The target is an N-acetyltransferase domain-containing protein from a viral metagenome.

Target sequence: MNIGTPSTYTQSKLIGTNSPTELKEGSYWMNIKENNEIVASLYVNPYNNTAYIIRDVFVSEKYRNKGYGSQLISGILEHLKLKNRSIYLYVDPKNIGAMKLYKKFNFKLIKSEGIWGDKYKFIP

Starting minibinder: MKIEAYPIYDEKLKKWVVMTAFYDFEGDEVTVSKYFHGKNDDEEIAKLMAKELLEDILEDLKQQ

The two are predicted to dock like this:
Amino acid sequence: MNIGTPSTYTQSKLIGTNSPTELKEGSYWMNIKENNEIVASLYVNPYNNTAYIIRDVFVSEKYRNKGYGSQLISGILEHLKLKNRSIYLYVDPKNIGAMKLYKKFNFKLIKSEGIWGDKYKFIP
Amino acid sequence: MKIEAYPIYDEKLKKWVVMTAFYDFEGDEVTVSKYFHGKNDDEEIAKLMAKELLEDILEDLKQQ
């Protein structure tokens, strides 16, 4: 599992979409690689001055159902626990697998039916 | 403290995105975030998404 420095450069090279902006503490990608291939990733933004938001959670199709989603979430939660801040995310409620993953890691639903999808919160 | 959220057309991505900006009342810092979502294909949807994101951020600050 690789946690890189904040960089829109990395995001632009890998998937062609990103949010290149940062709050004071910066934004970054966390990646998992196999054979020099990025097989899973997520993007972390400062959400406000007391919380982070996780976005663009992705596991490559051919590597799905092999625990990489759990590795991503476990890794970022462990990393961000040291900052002692809440973590938010949005997920399409039709994405049942992602919702199960987030609930497994104690994200709680705090708002549903929004235009960004369902909103979850992790309290460290 | 002042927080803004607004849509902007990203020429590089050829898509509407939502920007947030956070300002210290002392004016010492400007923090800007860009939010992309696959549904931001037109300006009116991006406006609604910006409004909701700002409302969410403000609501979450009240919970602290």
């Amino acid at each position: 599992m690789n946690i890189g420095t904040p960089s829109t450069y990395t995001q632009s090279k890998l998937i062609g979409t990103n949010s290149p902006t940062e709050l004071k503490e910066g934004s970054y990608w966390m990646n998992i690689k196999e054979n020099n291939e990025i097989v899973a990733s997520l993007y972390v933004n400062p959400y406000n001055n007391t919380a982070y938001i996780i976005r663009d959670v992705f596991v490559s199709e051919k590597y799905r159902n092999k625990g990489y989603g759990s590795q991503l979430i476990s890794g970022i939660l462990e990393h961000l626990k040291l900052k002692n801040r809440s973590i938010y995310l949005y997920v399409d409620p039709k994405n049942i697998g992602a919702m199960k993953l987030y609930k497994k890691f104690n994200f709680k639903l705090i708002k549903s039916e929004g235009i960004w999808g369902d909103k979850y919160k992790f309290i460290p | 403290m002042k927080i803004e959220a607004y849509p902007i057309y990203d020429e590089k991505l050829k898509k509407w995105v939502v920007m947030t900006a956070f300002y210290d009342f002392e004016g010492d810092e400007v923090t800007v975030s860009k939010y992309f979502h696959g549904k931001n294909d037109d300006e009116e949807i991006a406006k609604l998404m910006a409004k909701e994101l700002l409302e969410d951020i403000l609501e979450d600050l009240k919970q602290q």

All structures and changes in binding described here were predicted by computation, and none was measured.

Leu53Gln came out ahead of the starting design in the prediction and became the parent sequence. On the binder's helix, Leu53 had packed against the target's Tyr90 and Trp116. Glutamine still lay against Trp116, while its amide hydrogen-bonded to Tyr90 and Arg55. The pose shifted too, bringing the binder's Tyr35, His37 and Leu48 against the target's Pro46, Arg55 and Ile115, respectively. The gain in this background may have come from the polar contacts, the new seating or both.

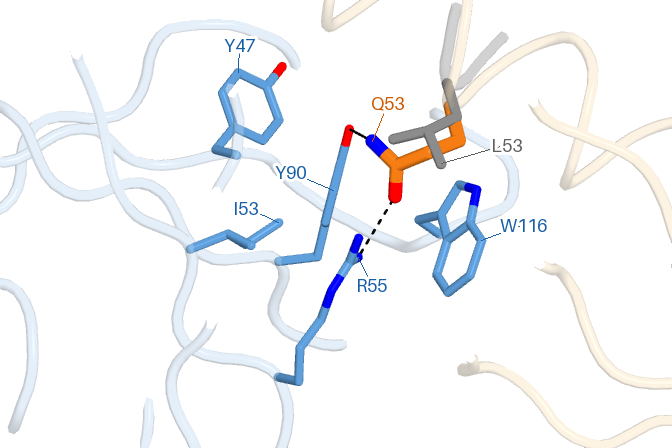
Leu53Gln beside target Arg55, Tyr90 and Trp116, with the old side chain in gray, the new one in orange and target residues in blue. The close-ups each come from a single predicted structure, whose polar contacts are dashed; a bond that most other predictions lack is treated as absent in the text.

Leu48Ile + Glu52Met fell far behind the new parent sequence in the prediction. Both positions are on the helix, where Leu48 had touched the target's Ile115. Glu52 had formed a salt bridge with Lys111, packed along the target loop from Gly114 to Trp116 and hydrogen-bonded to the backbone of Ile115. Methionine can replace neither polar interaction, a plausible cause, but the variant could not be placed reliably and the swaps could not be judged separately.

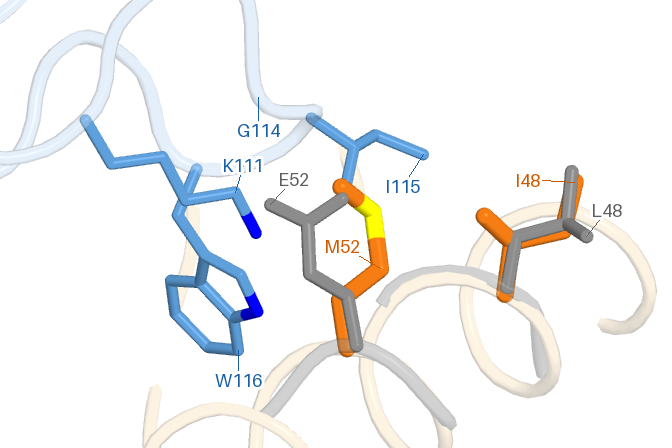
Leu48Ile + Glu52Met laid onto the earlier pose, near target Lys111, Gly114, Ile115 and Trp116.

With Met49Leu, predicted affinity was much lower. Like methionine, leucine at this helix position packed on the target's Ile115 and Trp116 and kept a backbone hydrogen bond to Trp116. However, the binder moved, and its Tyr35, His37 and Leu48 lost the contacts gained with Leu53Gln, with Tyr35 meeting Trp116 instead. Branched leucine may fit this loop less well than a slender, flexible methionine.

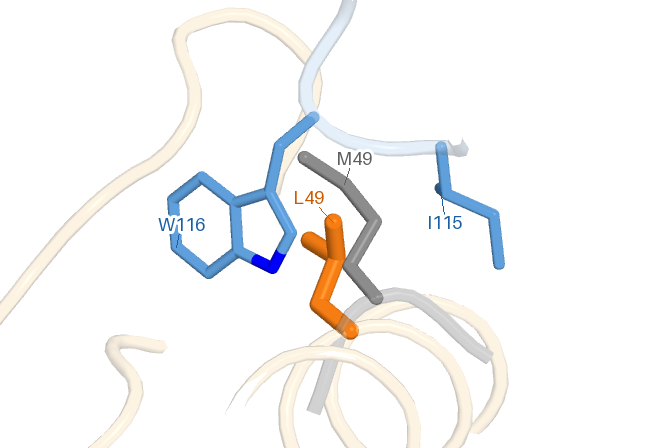
Met49Leu next to target Ile115 and Trp116.

His37Arg + Gln53Leu came out behind in the prediction. His37, on the binder's third strand, had packed against the target's Tyr43, Arg55 and Trp116 and hydrogen-bonded to Asn45 and Arg55. In a shifted pose, arginine exchanged all of this for a salt bridge with the target's Asp92, while Leu53 packed on Tyr90 and Trp116 without glutamine's hydrogen bonds. A long, positive side chain may be unwelcome beside Arg55, although either swap could have contributed.

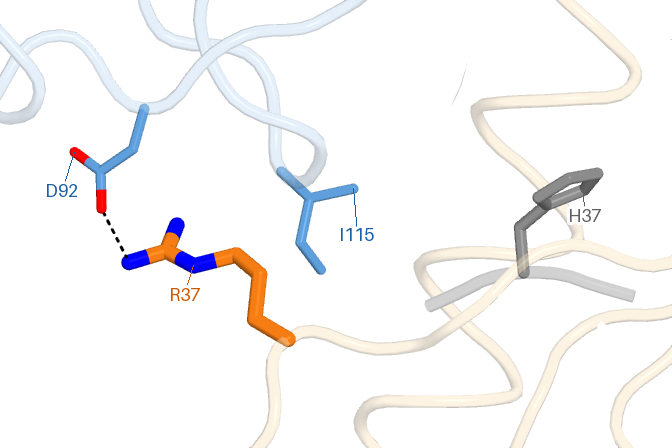
His37Arg with target Asp92 and Ile115, the old binder laid onto the new pose.

Met49Gln also gave a much lower predicted affinity. Glutamine retained the packing on the target's Ile115 and Trp116 and the backbone hydrogen bond, though the pose moved, so the contacts alone did not explain the drop. Since leucine had fared badly too, the site probably favors a side chain that is both nonpolar and unbranched.

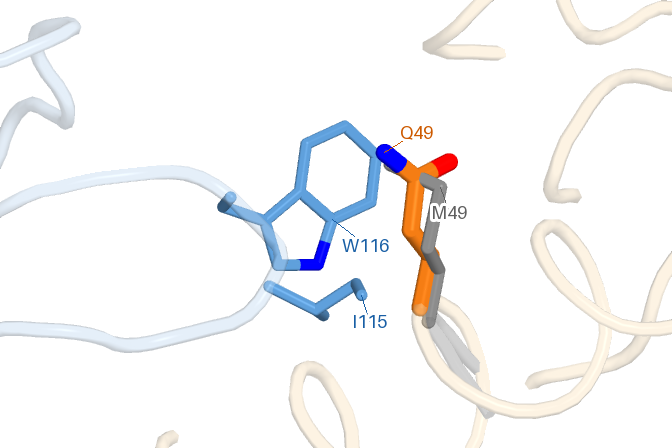
Met49Gln against target Ile115 and Trp116.

The prediction put Met1Glu + Asp56Glu behind the parent sequence. At the binder's N-terminus, Glu1 added a hydrogen bond to the target's Asn49, which methionine had only rested against. On the helix, Asp56 had hydrogen-bonded to the target's Tyr90 and, through its backbone, Tyr47, while forming a salt bridge with Lys111 and touching Lys119. Glutamate kept these and bridged to Lys119 as well, but the pose shifted and the binder's Glu52 lost its own bridge to Lys111. The longer acid may have displaced its neighbor, though the effect of Glu1 was not separated out.

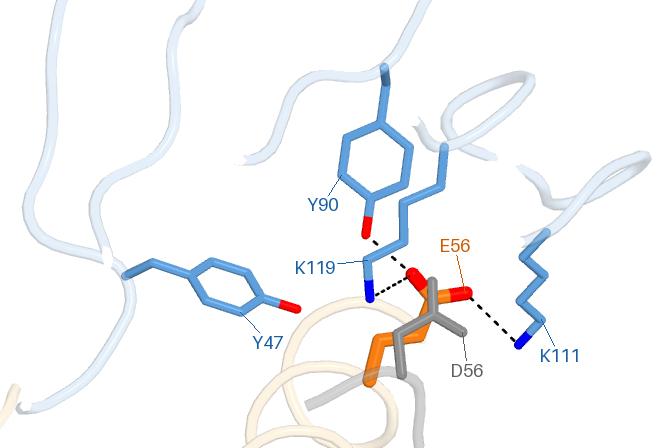
Asp56Glu among target Tyr47, Tyr90, Lys111 and Lys119.

For Asp10Val + Asp56Tyr, predicted affinity dropped steeply, and no dependable binding mode emerged. Asp10, on the binder's first strand, had made no lasting contact with the target. That makes position 56 the likelier cause, since a bulky, neutral ring replaced a small acid beside the target's Lys111 and Lys119. An effect of valine on the binder's fold could not be excluded.

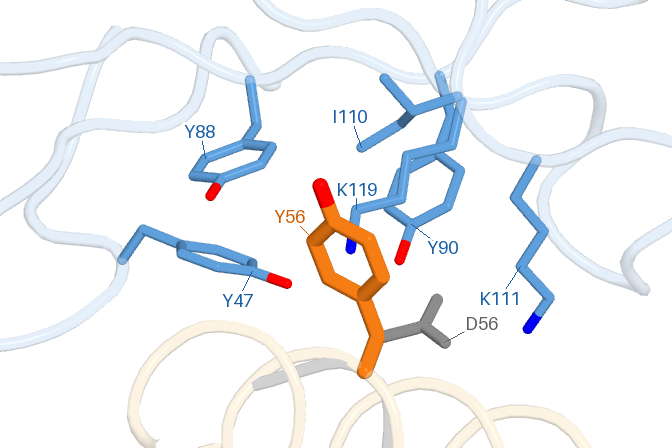
Asp56Tyr laid onto the earlier pose, near target Tyr47, Tyr88, Tyr90, Lys111 and Lys119.

Asp60Asn alone left the variant far behind in the prediction. One helical turn beyond position 56, Asp60 had packed on the target's Tyr47 and Tyr88, hydrogen-bonded to Tyr47 and formed a salt bridge with Lys119. Asparagine is nearly the same shape but uncharged, and with it the model found no convincing pose. This suggests that the negative charge itself mattered.

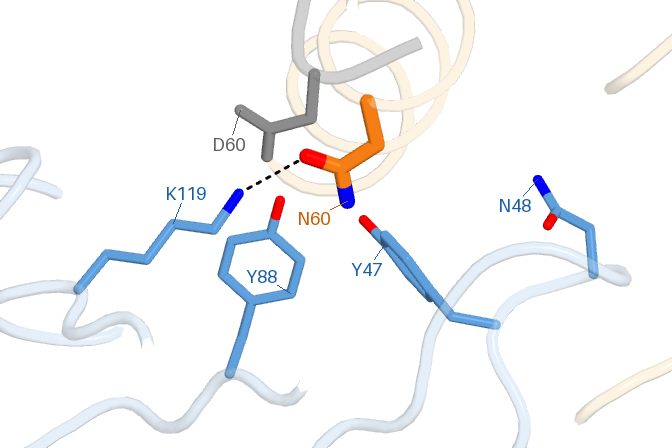
Asp60Asn with target Tyr47, Asn48, Tyr88 and Lys119.

Predicted affinity was far lower for Phe22Leu + Glu52Val, whose position on the target was uncertain. Phe22, on the binder's second strand, had lain against the target's Tyr47 and Asn48, and leucine offers a smaller surface with no ring. Valine at 52 cannot pair with Lys111 or hydrogen-bond through its side chain to Ile115, and it is a poor helix former. Either loss might account for the result.

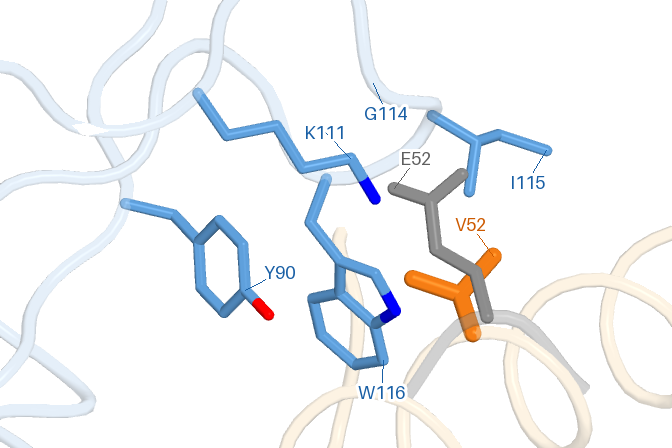
Glu52Val laid onto the earlier pose, beside target Lys111, Gly114, Ile115 and Trp116.

Gln64Leu lowered predicted affinity. The binder's C-terminal glutamine had both packed on and hydrogen-bonded to the target's Thr50, and leucine kept only the packing. As the pose shifted, the binder's Tyr35 left Pro46 for Arg55 and Trp116, and His37 lost its packing on Arg55. A polar group at this end may help hold the binder in register.

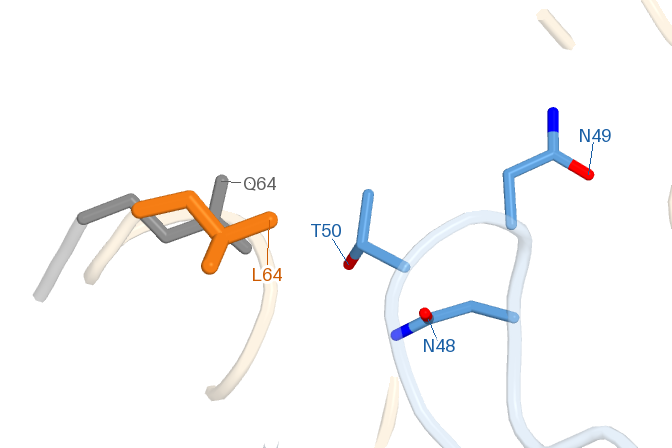
Gln64Leu near target Asn48, Asn49 and Thr50.

Asp56Asn came out a long way behind in the prediction. Asparagine kept the hydrogen bonds to the target's Tyr47 and Tyr90, but the salt bridge with Lys111 became a neutral hydrogen bond and the contact with Lys119 disappeared. The binder also moved, separating its Glu52 from Lys111 and breaking the bond between its Gln53 and Tyr90. The charge at 56 thus appeared to support the surrounding polar network.

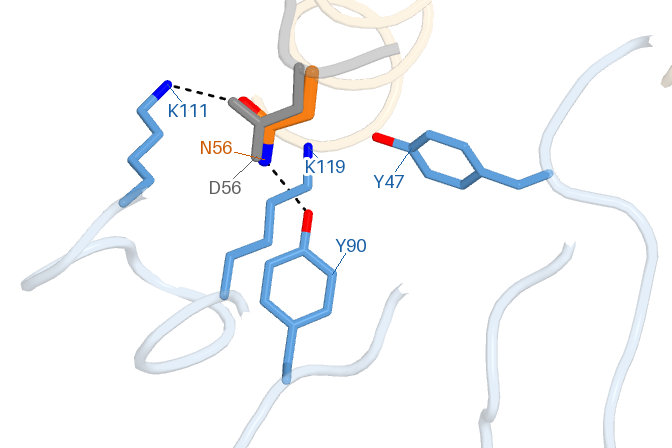
Asp56Asn among target Tyr47, Tyr90, Lys111 and Lys119.

Asp60Leu brought a large fall in predicted affinity, with no trustworthy pose. Leucine might in principle pack against the target's Tyr47 and Tyr88, but it cannot hydrogen-bond to Tyr47 or balance the charge of Lys119. Together with the asparagine result, this pointed to a need for an acid here.

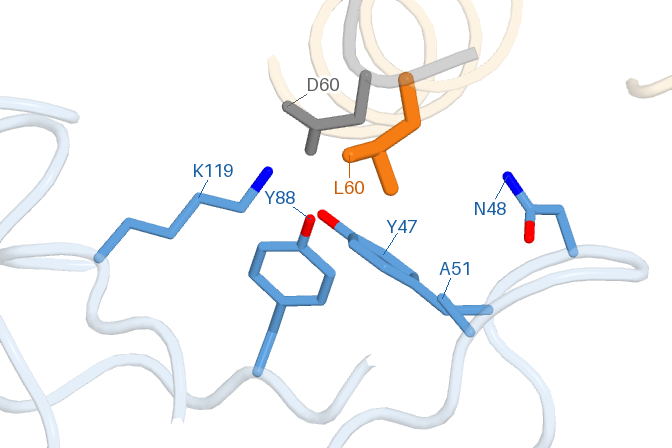
Asp60Leu beside target Tyr47, Asn48, Tyr88 and Lys119.

Glu52Leu + Asp60Ala likewise landed far behind in the prediction and could not be positioned with confidence. The swaps stripped the helix of acids that had paired with the target's Lys111 and Lys119. Given the earlier variants at 60, alanine might have been enough to cause this, so little was learned about leucine at 52.

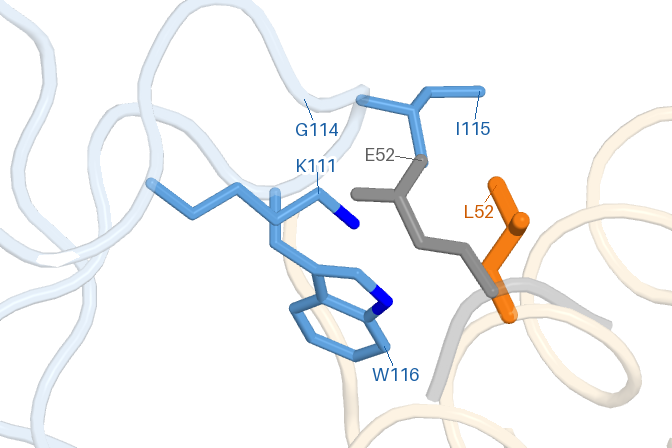
Glu52Leu laid onto the earlier pose, near target Lys111, Gly114, Ile115 and Trp116.

With Ile45Glu + Gln53Ile, predicted affinity was much lower, and the complex was again poorly defined. The binder's Ile45, on the helix, had only grazed the target's Ile115, so a charge there may have disturbed the binder's own packing. Isoleucine at 53 removed the amide that had bonded to the target's Arg55 and Tyr90 and put a branch close to the helix backbone. Neither swap was tested alone.

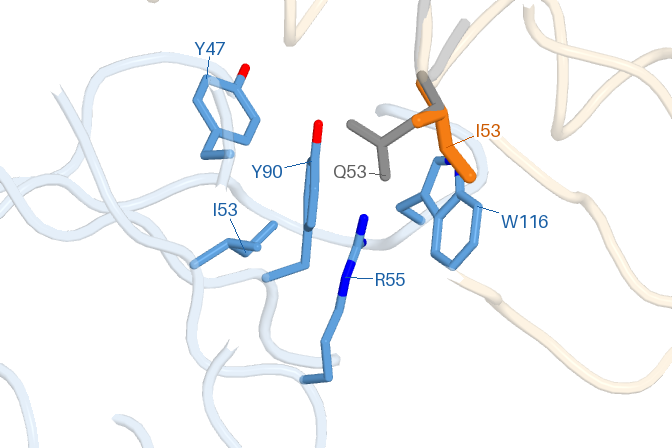
Gln53Ile laid onto the earlier pose, with target Arg55, Tyr90 and Trp116.

Lys34Glu + Lys39Ser came out ahead in the prediction, and both swaps joined Gln53 in the parent sequence. On the binder's third strand, Lys34 had just brushed the target's Lys24, and Lys39 had no steady partner. Neither replacement made a persistent contact. Elsewhere, the binder's Ile3 gained packing on the target's Asn48, and Glu52 came away from Trp116. Direct contacts explained little, but shedding positive charge may have eased repulsion from a surface bearing Lys24 and Arg55. The credit belongs to the pair.

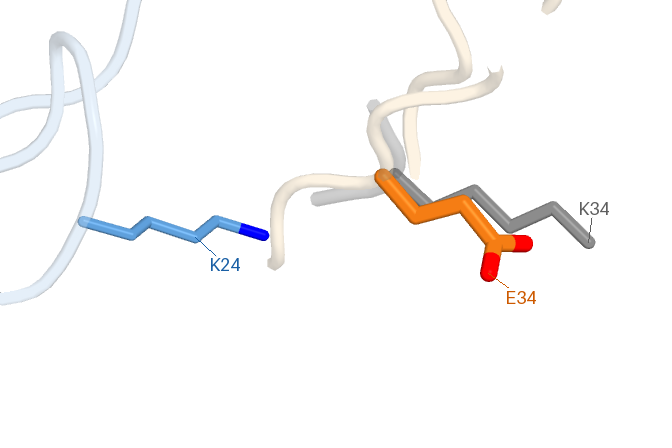
Lys34Glu near target Lys24.

His37Ile left predicted affinity about level with the updated parent sequence and was not kept. Histidine had packed on the target's Asn45 and Arg55 and hydrogen-bonded to Arg55. Isoleucine lost those bonds and packed on Arg55 and Trp116, while the binder's Val18 lost touch with Trp116. Nonpolar packing by a residue well suited to strands apparently made up for the polar contacts.

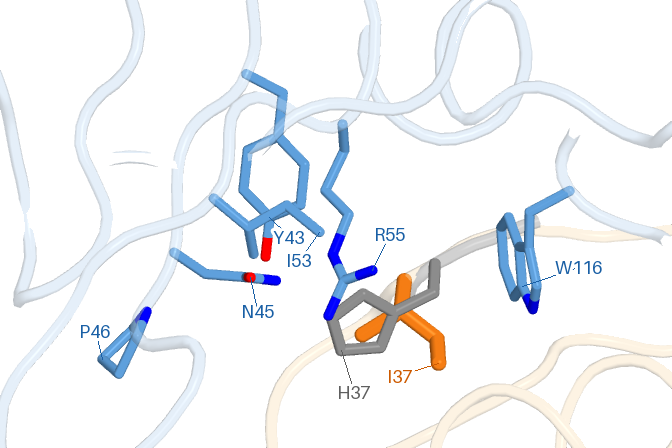
His37Ile among target Tyr43, Asn45, Arg55 and Trp116.

Tyr35Leu trailed far behind in the prediction. From the third strand, Tyr35 had packed on the target's Asn45 and Pro46 and hydrogen-bonded to the backbone of Glu25. Leucine lost that bond and settled against Pro46 and Tyr47 in a shifted pose. The binder's Ile3, Phe22 and His37 also lost packing on the target's Asn48, Pro46 and Asn45, respectively, suggesting that the tyrosine helped seat the whole sheet.

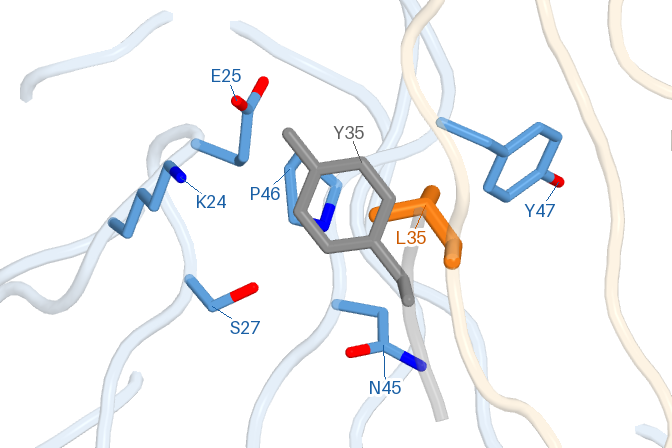
Tyr35Leu with target Glu25, Asn45, Pro46 and Tyr47.

Predicted affinity was also far lower with Tyr35Arg. Arginine touched only the target's Pro46, and the same supporting contacts from the binder's Ile3, Phe22 and His37 vanished. Despite its length and ability to donate hydrogen bonds, it did not bond to Glu25. The site seemed to need tyrosine's combination of a flat ring and a hydroxyl.

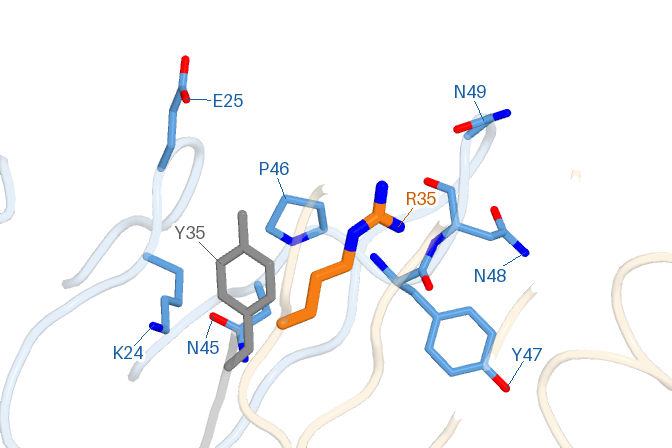
Tyr35Arg near target Lys24, Glu25, Asn45 and Pro46.

Gln53Leu raised predicted affinity and was carried forward. Leucine gave up the hydrogen bonds to the target's Arg55 and Tyr90 and packed on Trp116 alone as the pose shifted. This reversed the first swap, so those bonds were evidently not essential. The preference at 53 seemed to depend on the rest of the binder: glutamine led with lysines at 34 and 39, whereas leucine led with glutamate and serine there. The contacts did not reveal why.

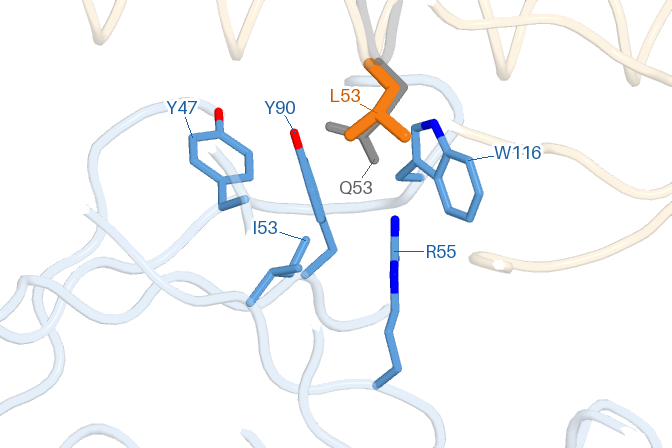
Gln53Leu beside target Arg55, Tyr90 and Trp116.

That variant was the best overall, with this sequence: MKIEAYPIYDEKLKKWVVMTAFYDFEGDEVTVSEYFHGSNDDEEIAKLMAKELLEDILEDLKQQ

It came out far ahead of the starting design in the prediction, with a confidently modelled interface, yet differed from it only by Lys34Glu + Lys39Ser. In this complex, the binder's Ser39 hydrogen-bonded to the target's Asn18, and its Phe36 packed on the target's Asn18, Pro20 and Tyr43.

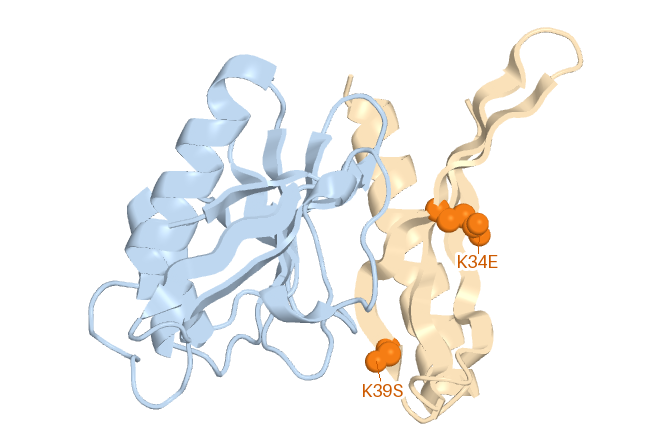
The final complex, with the target in pale blue, the binder in pale orange and side chains that differ from the start as orange spheres.

For this target, the predictions favor a helix that presents acids to Lys111 and Lys119, with the binder's Asp56 and Asp60 also hydrogen-bonding to the target's Tyr90 and Tyr47. Even asparagine was a costly substitute at either position. Glu52 is probably worth keeping against the target's Ile115 loop, though it was only changed in pairs. The binder's Met49 was preferred over leucine and glutamine against Ile115 and Trp116, and its polar Gln64 over leucine at Thr50.

On the binder's sheet, the predictions favor tyrosine at 35, lying on the target's Pro46 and bonding to the Glu25 backbone, and glutamate at 34 with serine at 39. Position 37 accepted histidine or isoleucine, while 53 took leucine or glutamine depending on the background. The things to avoid are neutralizing the helix acids, replacing Met49 or Tyr35 and, more tentatively, putting positive charge along the third strand.